The site on cytidine deaminase poses a mixed chemical problem: nonpolar side chains on a few strands lie among acidic and basic ones, next to the start of a helix. A binder has to cover the greasy part while giving the surrounding polar groups either partners or access to water. All structures and binding effects described here come from computation, not from experiment.

Target sequence: MERLVGIAKAASERAYAPYSRFPVGVALLTREGKVYEGANVENASYSLTICAERVAMGSAVGEGSRDFALLVLYTPTPHPTLPCGACRQFMAEFSPELEILVVYEGGRFETNLGSLFPQPFELDEELSRPSDREET

Starting minibinder, 89 residues: GEIYKFGKNIELEIDKNGNKRVRALDKNGNVIKVYDLNDEDQILEPLLRVVPYSKSYIELYRVIDANYDKISEDTIAKVMKAYEDYLAQ

This is the structural model for those sequences.
């Protein structure tokens, strides 16, 4: 576990977070055993900000990986940080039960996307759930 | 040292010198086999034995990460595949 935490921590040090001053780093493990990393990329137009989770997962999807095992989310802060609602929806597209290790200065705890986001936007199993469809 | 338990039958032991071993136990708690995680030839089997007792990818990866400097990407991929296959049963 310390390897993935170290990757996430190092990624947070490369965050572009001049507006919030709240760097976030991510290490994302695929089910094939590959690791992707991400850090938040903020924008003066806040709607254009890309969270660390989406940077990592977008990179993995762009390289052909769509099945994920766990995500380590690191913040250099005294309080834990959970993914925002937009990032929860994004990740639920690919791995609705994604396991998440939340790491901060005060400690760490385990959670999962299913408990954080039990009802993602899509409610119709035939139209939008990640399944045997090729659109994801 | 430190001991991490995986169900009733598998332990990860880290001694005070940093040596890492996987211990397989019988139903009475007796050690029946010890795997040395510093030996690449001994790493795959104990990792595969942990698969059916792992309740999560985080729990599984804790054993993988215990000696990640000694574990090839190919070995990691094999263990992750075995866990995925186990979950699909």
């Amino acid at each position: 576990m310390e390897r993935l935490v170290g990757i996430a921590k190092a990624a947070s040090e490369r965050a572009y977070a001049p507006y919030s001053r709240f760097p976030v780093g991510v290490a994302l493990l695929t089910r094939e055993g590959k690791v992707y990393e991400g850090a938040n990329v903020e924008n003066a137009s806040y709607s254009l900000t890309i969270c660390a989770e989406r940077v990592a997962m977008g990179s993995a999807v762009g390289e052909g990986s769509r099945d994920f095992a766990l995500l380590v989310l690191y913040t250099p802060t005294p309080h834990p940080t959970l993914p925002c609602g937009a990032c929860r929806q994004f990740m639920a597209e690919f791995s609705p039960e994604l396991e998440i290790l939340v790491v901060y200065e005060g400690g760490r705890f385990e959670t999962n996307l299913g408990s954080l986001f039990p009802q993602p936007f899509e409610l119709d199993e035939e139209l939008s759930r990640p399944s045997d469809r090729e659109e994801t | 040292g430190e001991i991490y338990k995986f169900g009733k039958n598998i332990e990860l032991e880290i001694d005070k010198n940093g040596n890492k071993r996987v211990r397989a136990l019988d139903k009475n708690g007796n050690v029946i086999k010890v795997y040395d995680l510093n030996d690449e030839d001994q790493i795959l089997e104990p990792l595969l034995r942990v698969v059916p007792y792992s309740k999560s990818y985080i729990e599984l990866y804790r054993v993988i990460d215990a000696n990640y400097d000694k574990i090839s990407e190919d070995t990691i991929a094999k263990v992750m595949k075995a866990y995925e296959d186990y979950l699909a049963q």

The starting binder meets the target mainly through its second helix, with help from the third. Each mutant is made from the best design so far and compared with it.

Y57L with A77P gives weaker predicted binding. In the second helix, binder Y57 hydrogen-bonds to target R31 and lies against R31, A69, L70 and E99. Leucine has neither the ring nor the hydroxyl, and proline may distort the third helix where binder A77 grazes target E32. The mutant cannot be placed reliably, and either mutation could be responsible.

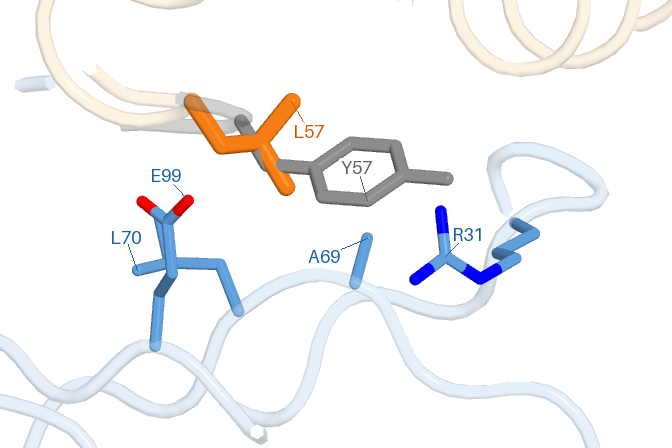
Y57L beside target R31, A69, L70 and E99, with the old side chain gray, the new one orange and target residues blue. Each close-up shows one of several predicted models, with close polar atoms joined by dashes; the description keeps to bonds found in a majority of the models.

I58M with D65E brings a predicted gain, and both carry forward. Binder M58 keeps the isoleucine's contacts with target M1, L70, E99 and E110 and also reaches I100 and L101, plausibly because it is longer and more flexible. Further along the helix, binder E65 hydrogen-bonds to the backbone of target M1, E2 and R3, as the aspartate does. The added packing points to methionine, but the two mutations are not separated.

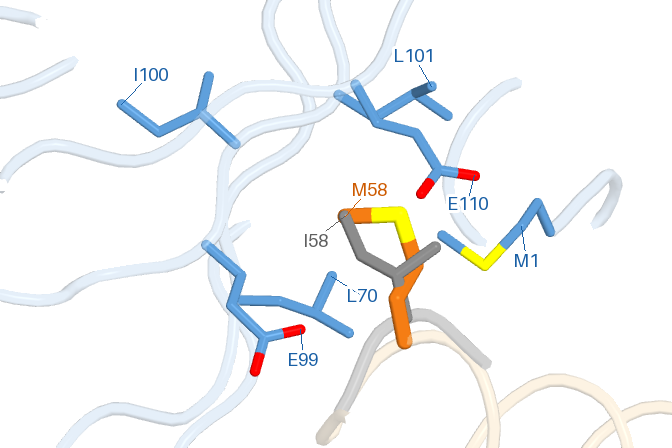
I58M among target M1, L70, E99, I100, L101 and E110.

S56N with M58Y is a predicted loss. Binder S56, in a loop, only brushes target E99, whereas M58 sits against the target's strands. A rigid ring may fit there less well than methionine, though with no dependable bound model the asparagine remains a suspect too.

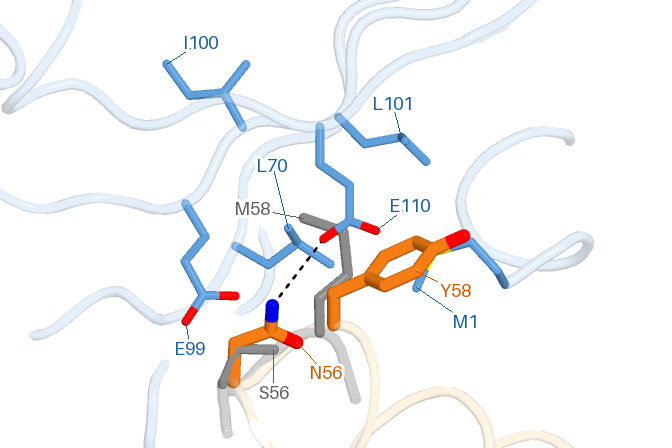
M58Y and S56N with target M1, L70, E99, I100, L101 and E110.

With E65F, I76Q and A77L, predicted binding is much weaker, and no convincing complex emerges. Phenylalanine cannot accept the hydrogen bonds that binder E65 takes from the target's first residues. In the third helix, glutamine puts a polar group where binder I76 rests on target G33, and leucine adds bulk near target E32. Any of these could contribute.

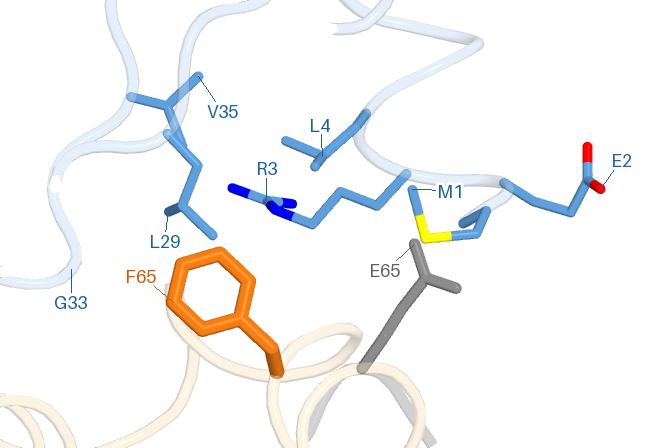
E65F laid onto the earlier design's pose, near target M1, E2, R3, L4 and L29.

R62I with A77N produces a large predicted loss. Binder R62 forms a salt bridge with target E110 and leans on target M1, and isoleucine cannot supply that charge. This seems a likelier cause than replacing the marginal binder A77, but the mutations come together and the mutant's placement is uncertain.

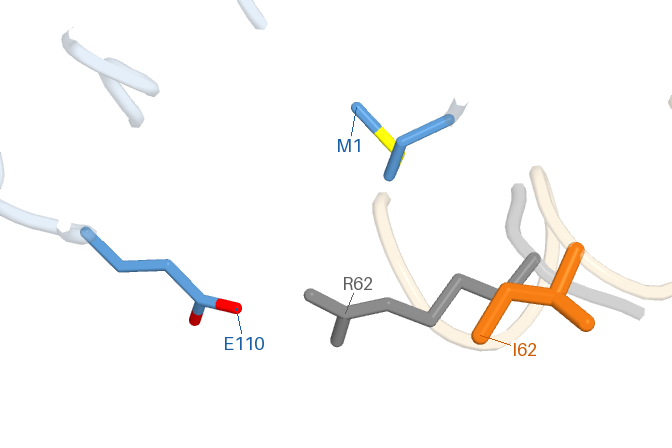
R62I laid onto the earlier design's pose, beside target M1 and E110.

Y57I with Y68W makes predicted binding much weaker, leaving no trustworthy pose. Isoleucine gives up the ring and hydroxyl that binder Y57 offers target R31. Tryptophan changes the size and bonding geometry of binder Y68, which here lies against target R3 and hydrogen-bonds to it. Both this mutant and the Y57L mutant fit a need for tyrosine at 57, without isolating it.

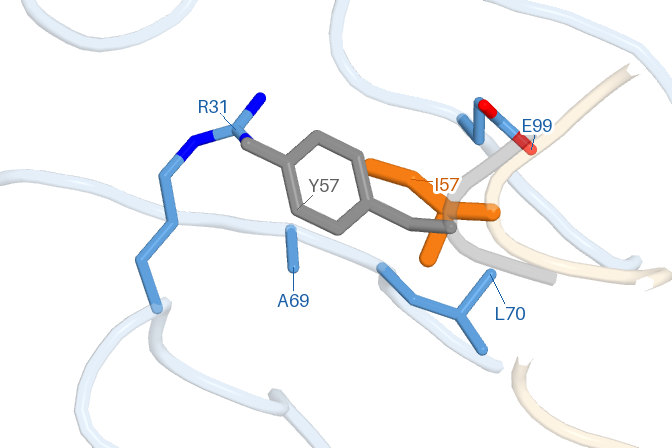
Y57I beside target R31, A69, L70 and E99.

Y68R alone weakens predicted binding. The binder's new arginine still touches target R3, but the tyrosine's hydrogen bond is gone and two positive charges now sit close together. Repulsion in place of a favorable polar contact is the likely explanation.

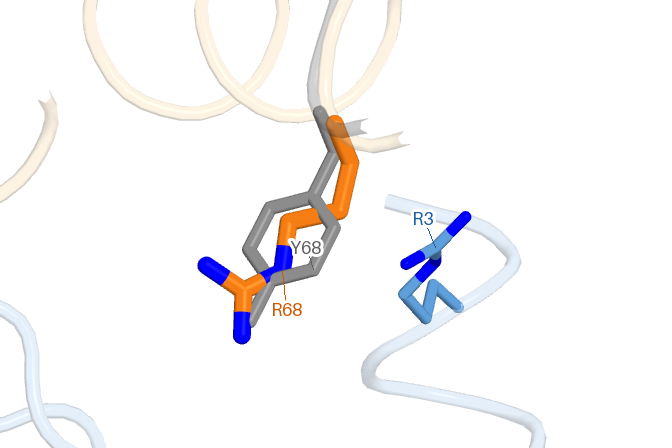
Y68R next to target R3.

F6L with M58I gives stronger predicted binding, making this the best design so far. Binder position 6, in the first strand, has no lasting target contact with either residue, and I58 loses the methionine's contacts with target M1 and I100. Elsewhere, binder E73 settles against target G33 and K34, binder E84 no longer crowds the like charge of target D67, and binder Y68 leaves target R3. A small repositioning may underlie the gain, but the mutated residues' own contacts do not explain it.

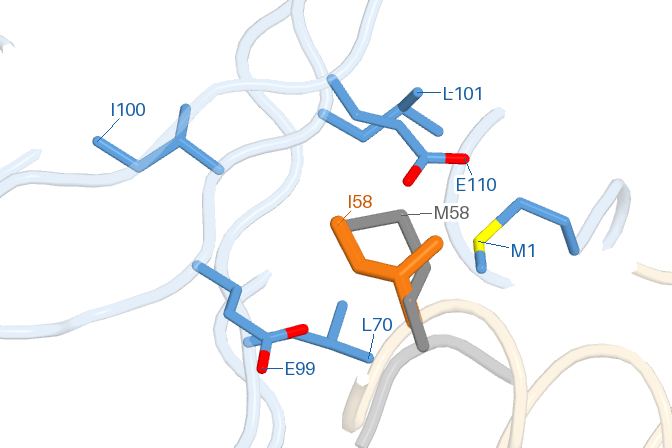
M58I among target M1, L70, E99, I100, L101 and E110.

I32V, I58M and E73D together bring a large predicted loss, with no reliable complex. The shorter aspartate may fall short of target G33 and K34, which binder E73 touches. Binder I32, in the fourth strand, has no persistent target contact, so trimming it might act through the fold. Methionine at 58 has already appeared in an improved design and is the less obvious suspect.

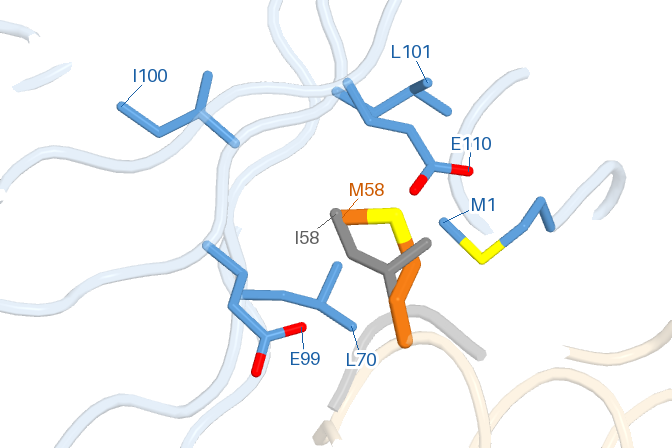
I58M with target M1, L70, E99, I100, L101 and E110.

I58M, E65D and M80F strengthen predicted binding, and all three are kept. Binder M58 regains target M1 and I100. Binder D65 retains the backbone hydrogen bonds and adds a salt bridge to target R3; a carboxylate suits the start of a helix, where backbone NH groups lack partners. In the third helix, binder F80 covers target L29 as well as the R31 and A69 that methionine touches.

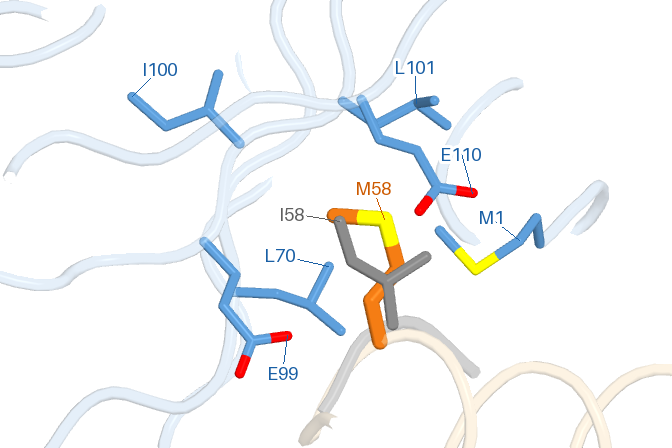
I58M against target M1, L70, E99, I100, L101 and E110.

F80M by itself is a predicted loss. Methionine stays on target L29 and R31 but misses A69. Binder Y61 also parts from target L70, binder E73 from target G33, and binder D69 loses a backbone hydrogen bond with target R3. This isolates the benefit of phenylalanine, whose broad ring probably spans the patch better and steadies its neighbors.

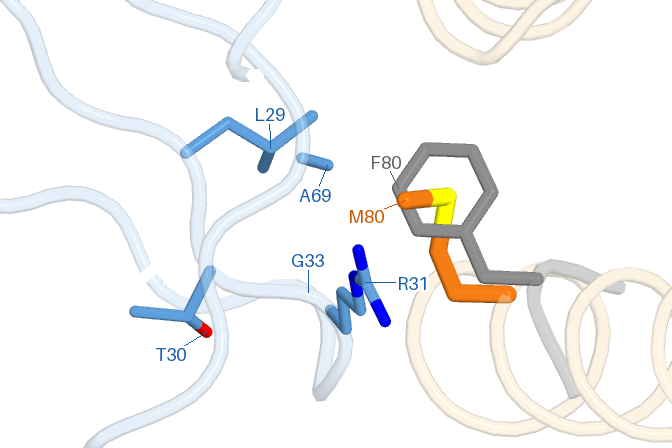
F80M beside target L29, T30, R31, G33 and A69.

For D65E with F80M, predicted binding is much weaker. Binder E65 still bonds to the target backbone but lacks the salt bridge to target R3, while binder M80 misses target L29. The backbone bond between binder D69 and target R3 goes again. The loss exceeds that of F80M alone, suggesting that the shorter acid fits better in this setting.

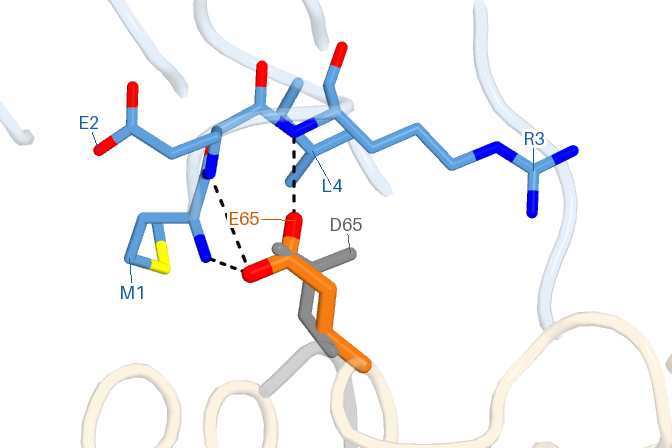
D65E beside target M1, E2, R3 and L4.

D65E with E84K gives a predicted loss. Binder E65 keeps the backbone bonds but gives up both packing and ion pairing with target R3. Binder K84 trades the glutamate's salt bridge to target R31 for one to target D67, and brings a positive charge close to R31. Either change could be costly.

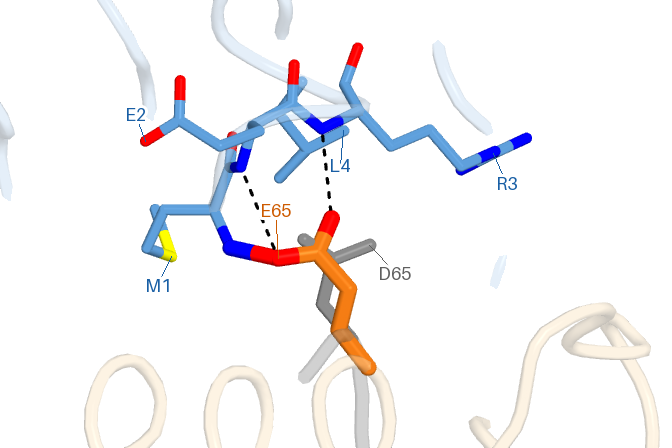
D65E with target M1, E2, R3 and L4.

S56N with M58W leaves predicted binding much weaker, and the bound arrangement is unresolved. The earlier pairing of S56N with tyrosine costs less, although on a different parent. That fits the idea that the space binder M58 fills, around target L70, I100 and L101, accepts an aliphatic chain more readily than a bulky ring.

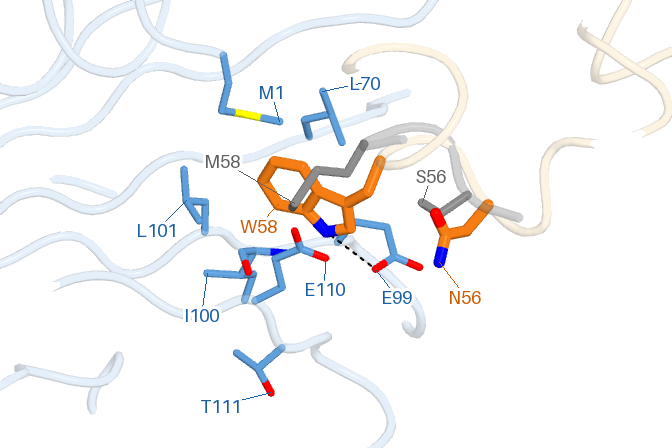
M58W and S56N with target M1, L70, E99, I100, L101, E110 and T111.

N67V yields a predicted gain and carries forward. Binder position 67, in the second helix, makes no sustained target contact before or after. Binder Y68 returns to target R3, while binder R62 and D65 stop resting against target M1 and D65 loses its bond to the target E2 backbone. These shifts do not clearly explain the gain; an effect on the binder's own packing is possible.

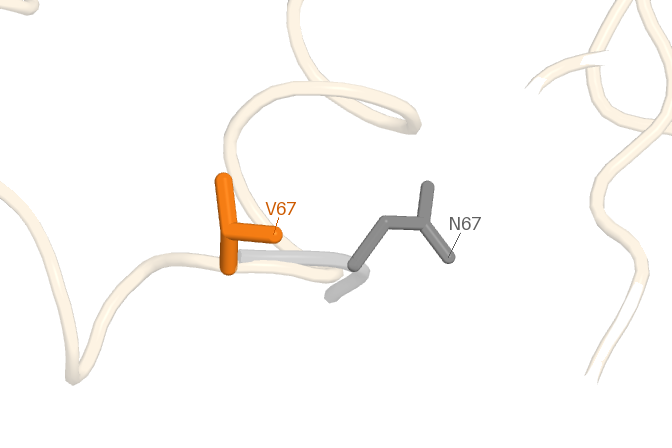
N67V with the old binder laid onto the new pose and no target residue near enough to draw.

K20A with V34E causes a large predicted loss. These binder positions, in the third and fourth strands, have no stable target contact in either form, so contacts offer no explanation. Replacing a strand-favoring valine and making the binder more negative might disturb its fold or its electrostatics.

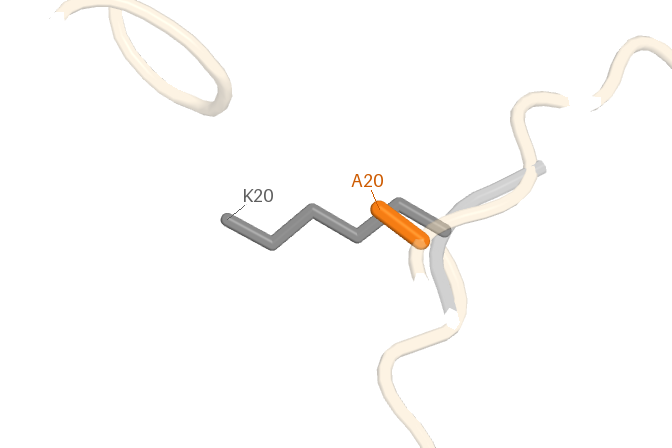
K20A, with no target residue near enough to draw.

Combining D65A, Y68F and F80L makes predicted binding much weaker. Without a carboxylate, binder A65 loses the hydrogen bond to the target M1 backbone and only grazes that residue. Binder F68 no longer holds against target R3, and binder L80 reaches target L29 and R31 but not A69. A new contact between binder E73 and target K34 does not compensate, and the loss cannot be assigned to any one mutation.

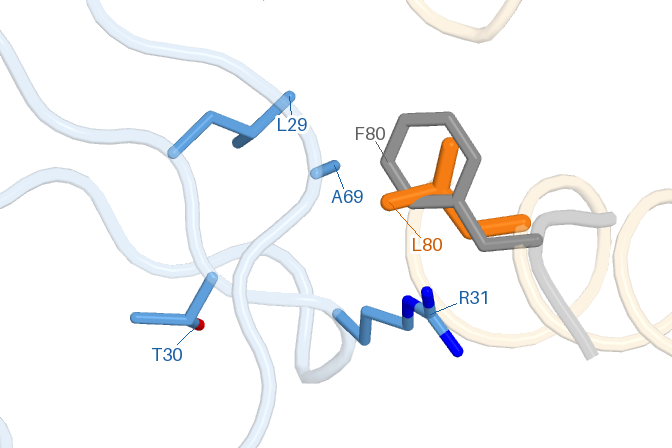
F80L with target L29, T30, R31 and A69.

S56N alone gives weaker predicted binding. Asparagine sits more closely against target E99 than serine does, but binder M58 loses target M1, so the larger loop residue may nudge the helix. S56N could therefore account for part of the losses seen with M58Y and M58W.

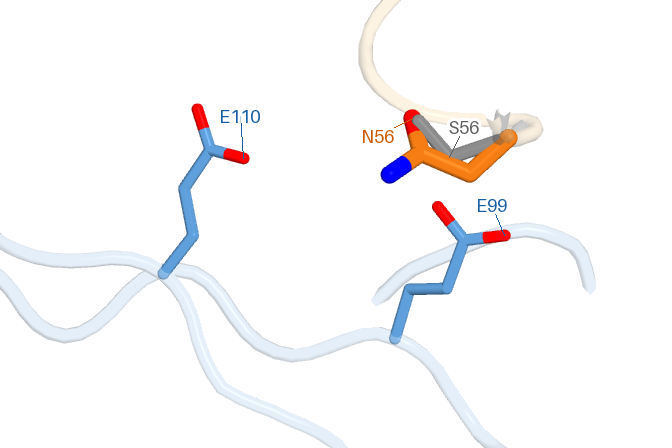
S56N beside target E99 and E110.

The best design overall is the N67V mutant. It differs from the start by F6L, I58M, N67V and M80F, and its predicted binding is much stronger, with a confidently modelled interface.

Final sequence: GEIYKLGKNIELEIDKNGNKRVRALDKNGNVIKVYDLNDEDQILEPLLRVVPYSKSYMELYRVIDAVYDKISEDTIAKVFKAYEDYLAQ

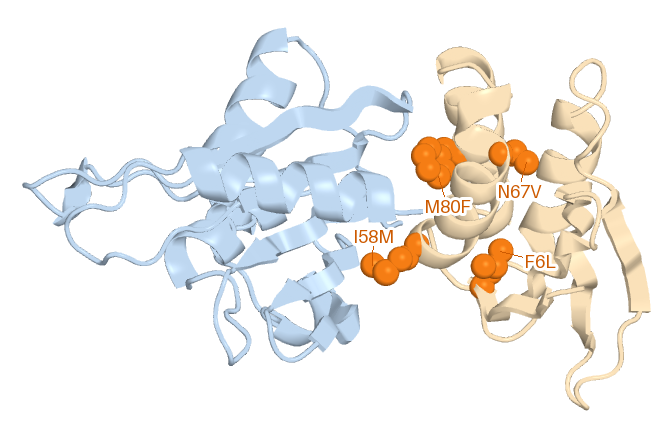
The whole final complex, with the target pale blue, the binder pale orange and the side chains that differ from the start as orange spheres.

The predictions favor a binder whose second helix covers the target's nonpolar patch: tyrosine at 57 against target R31 and E99, methionine or isoleucine at 58 against target L70 and L101, and tyrosine at 61, never varied here, over target M1, L4 and L29. From the third helix, phenylalanine at 80 spans target L29, R31 and A69 better than methionine. Around this core, the favored binder has an acid at 65, preferably aspartate in the later designs, for the start of the target's helix, tyrosine at 68 beside target R3, arginine at 62 for target E110 and glutamate at 84 for target R31, though several of these preferences rest on combined mutations. Serine at binder position 56 and valine at 67 each do better than asparagine. The predictions argue against a positive charge next to target R3 and, less directly, against one next to target R31, bulky rings at binder position 58, aliphatic residues at 57 and nonpolar ones at 65.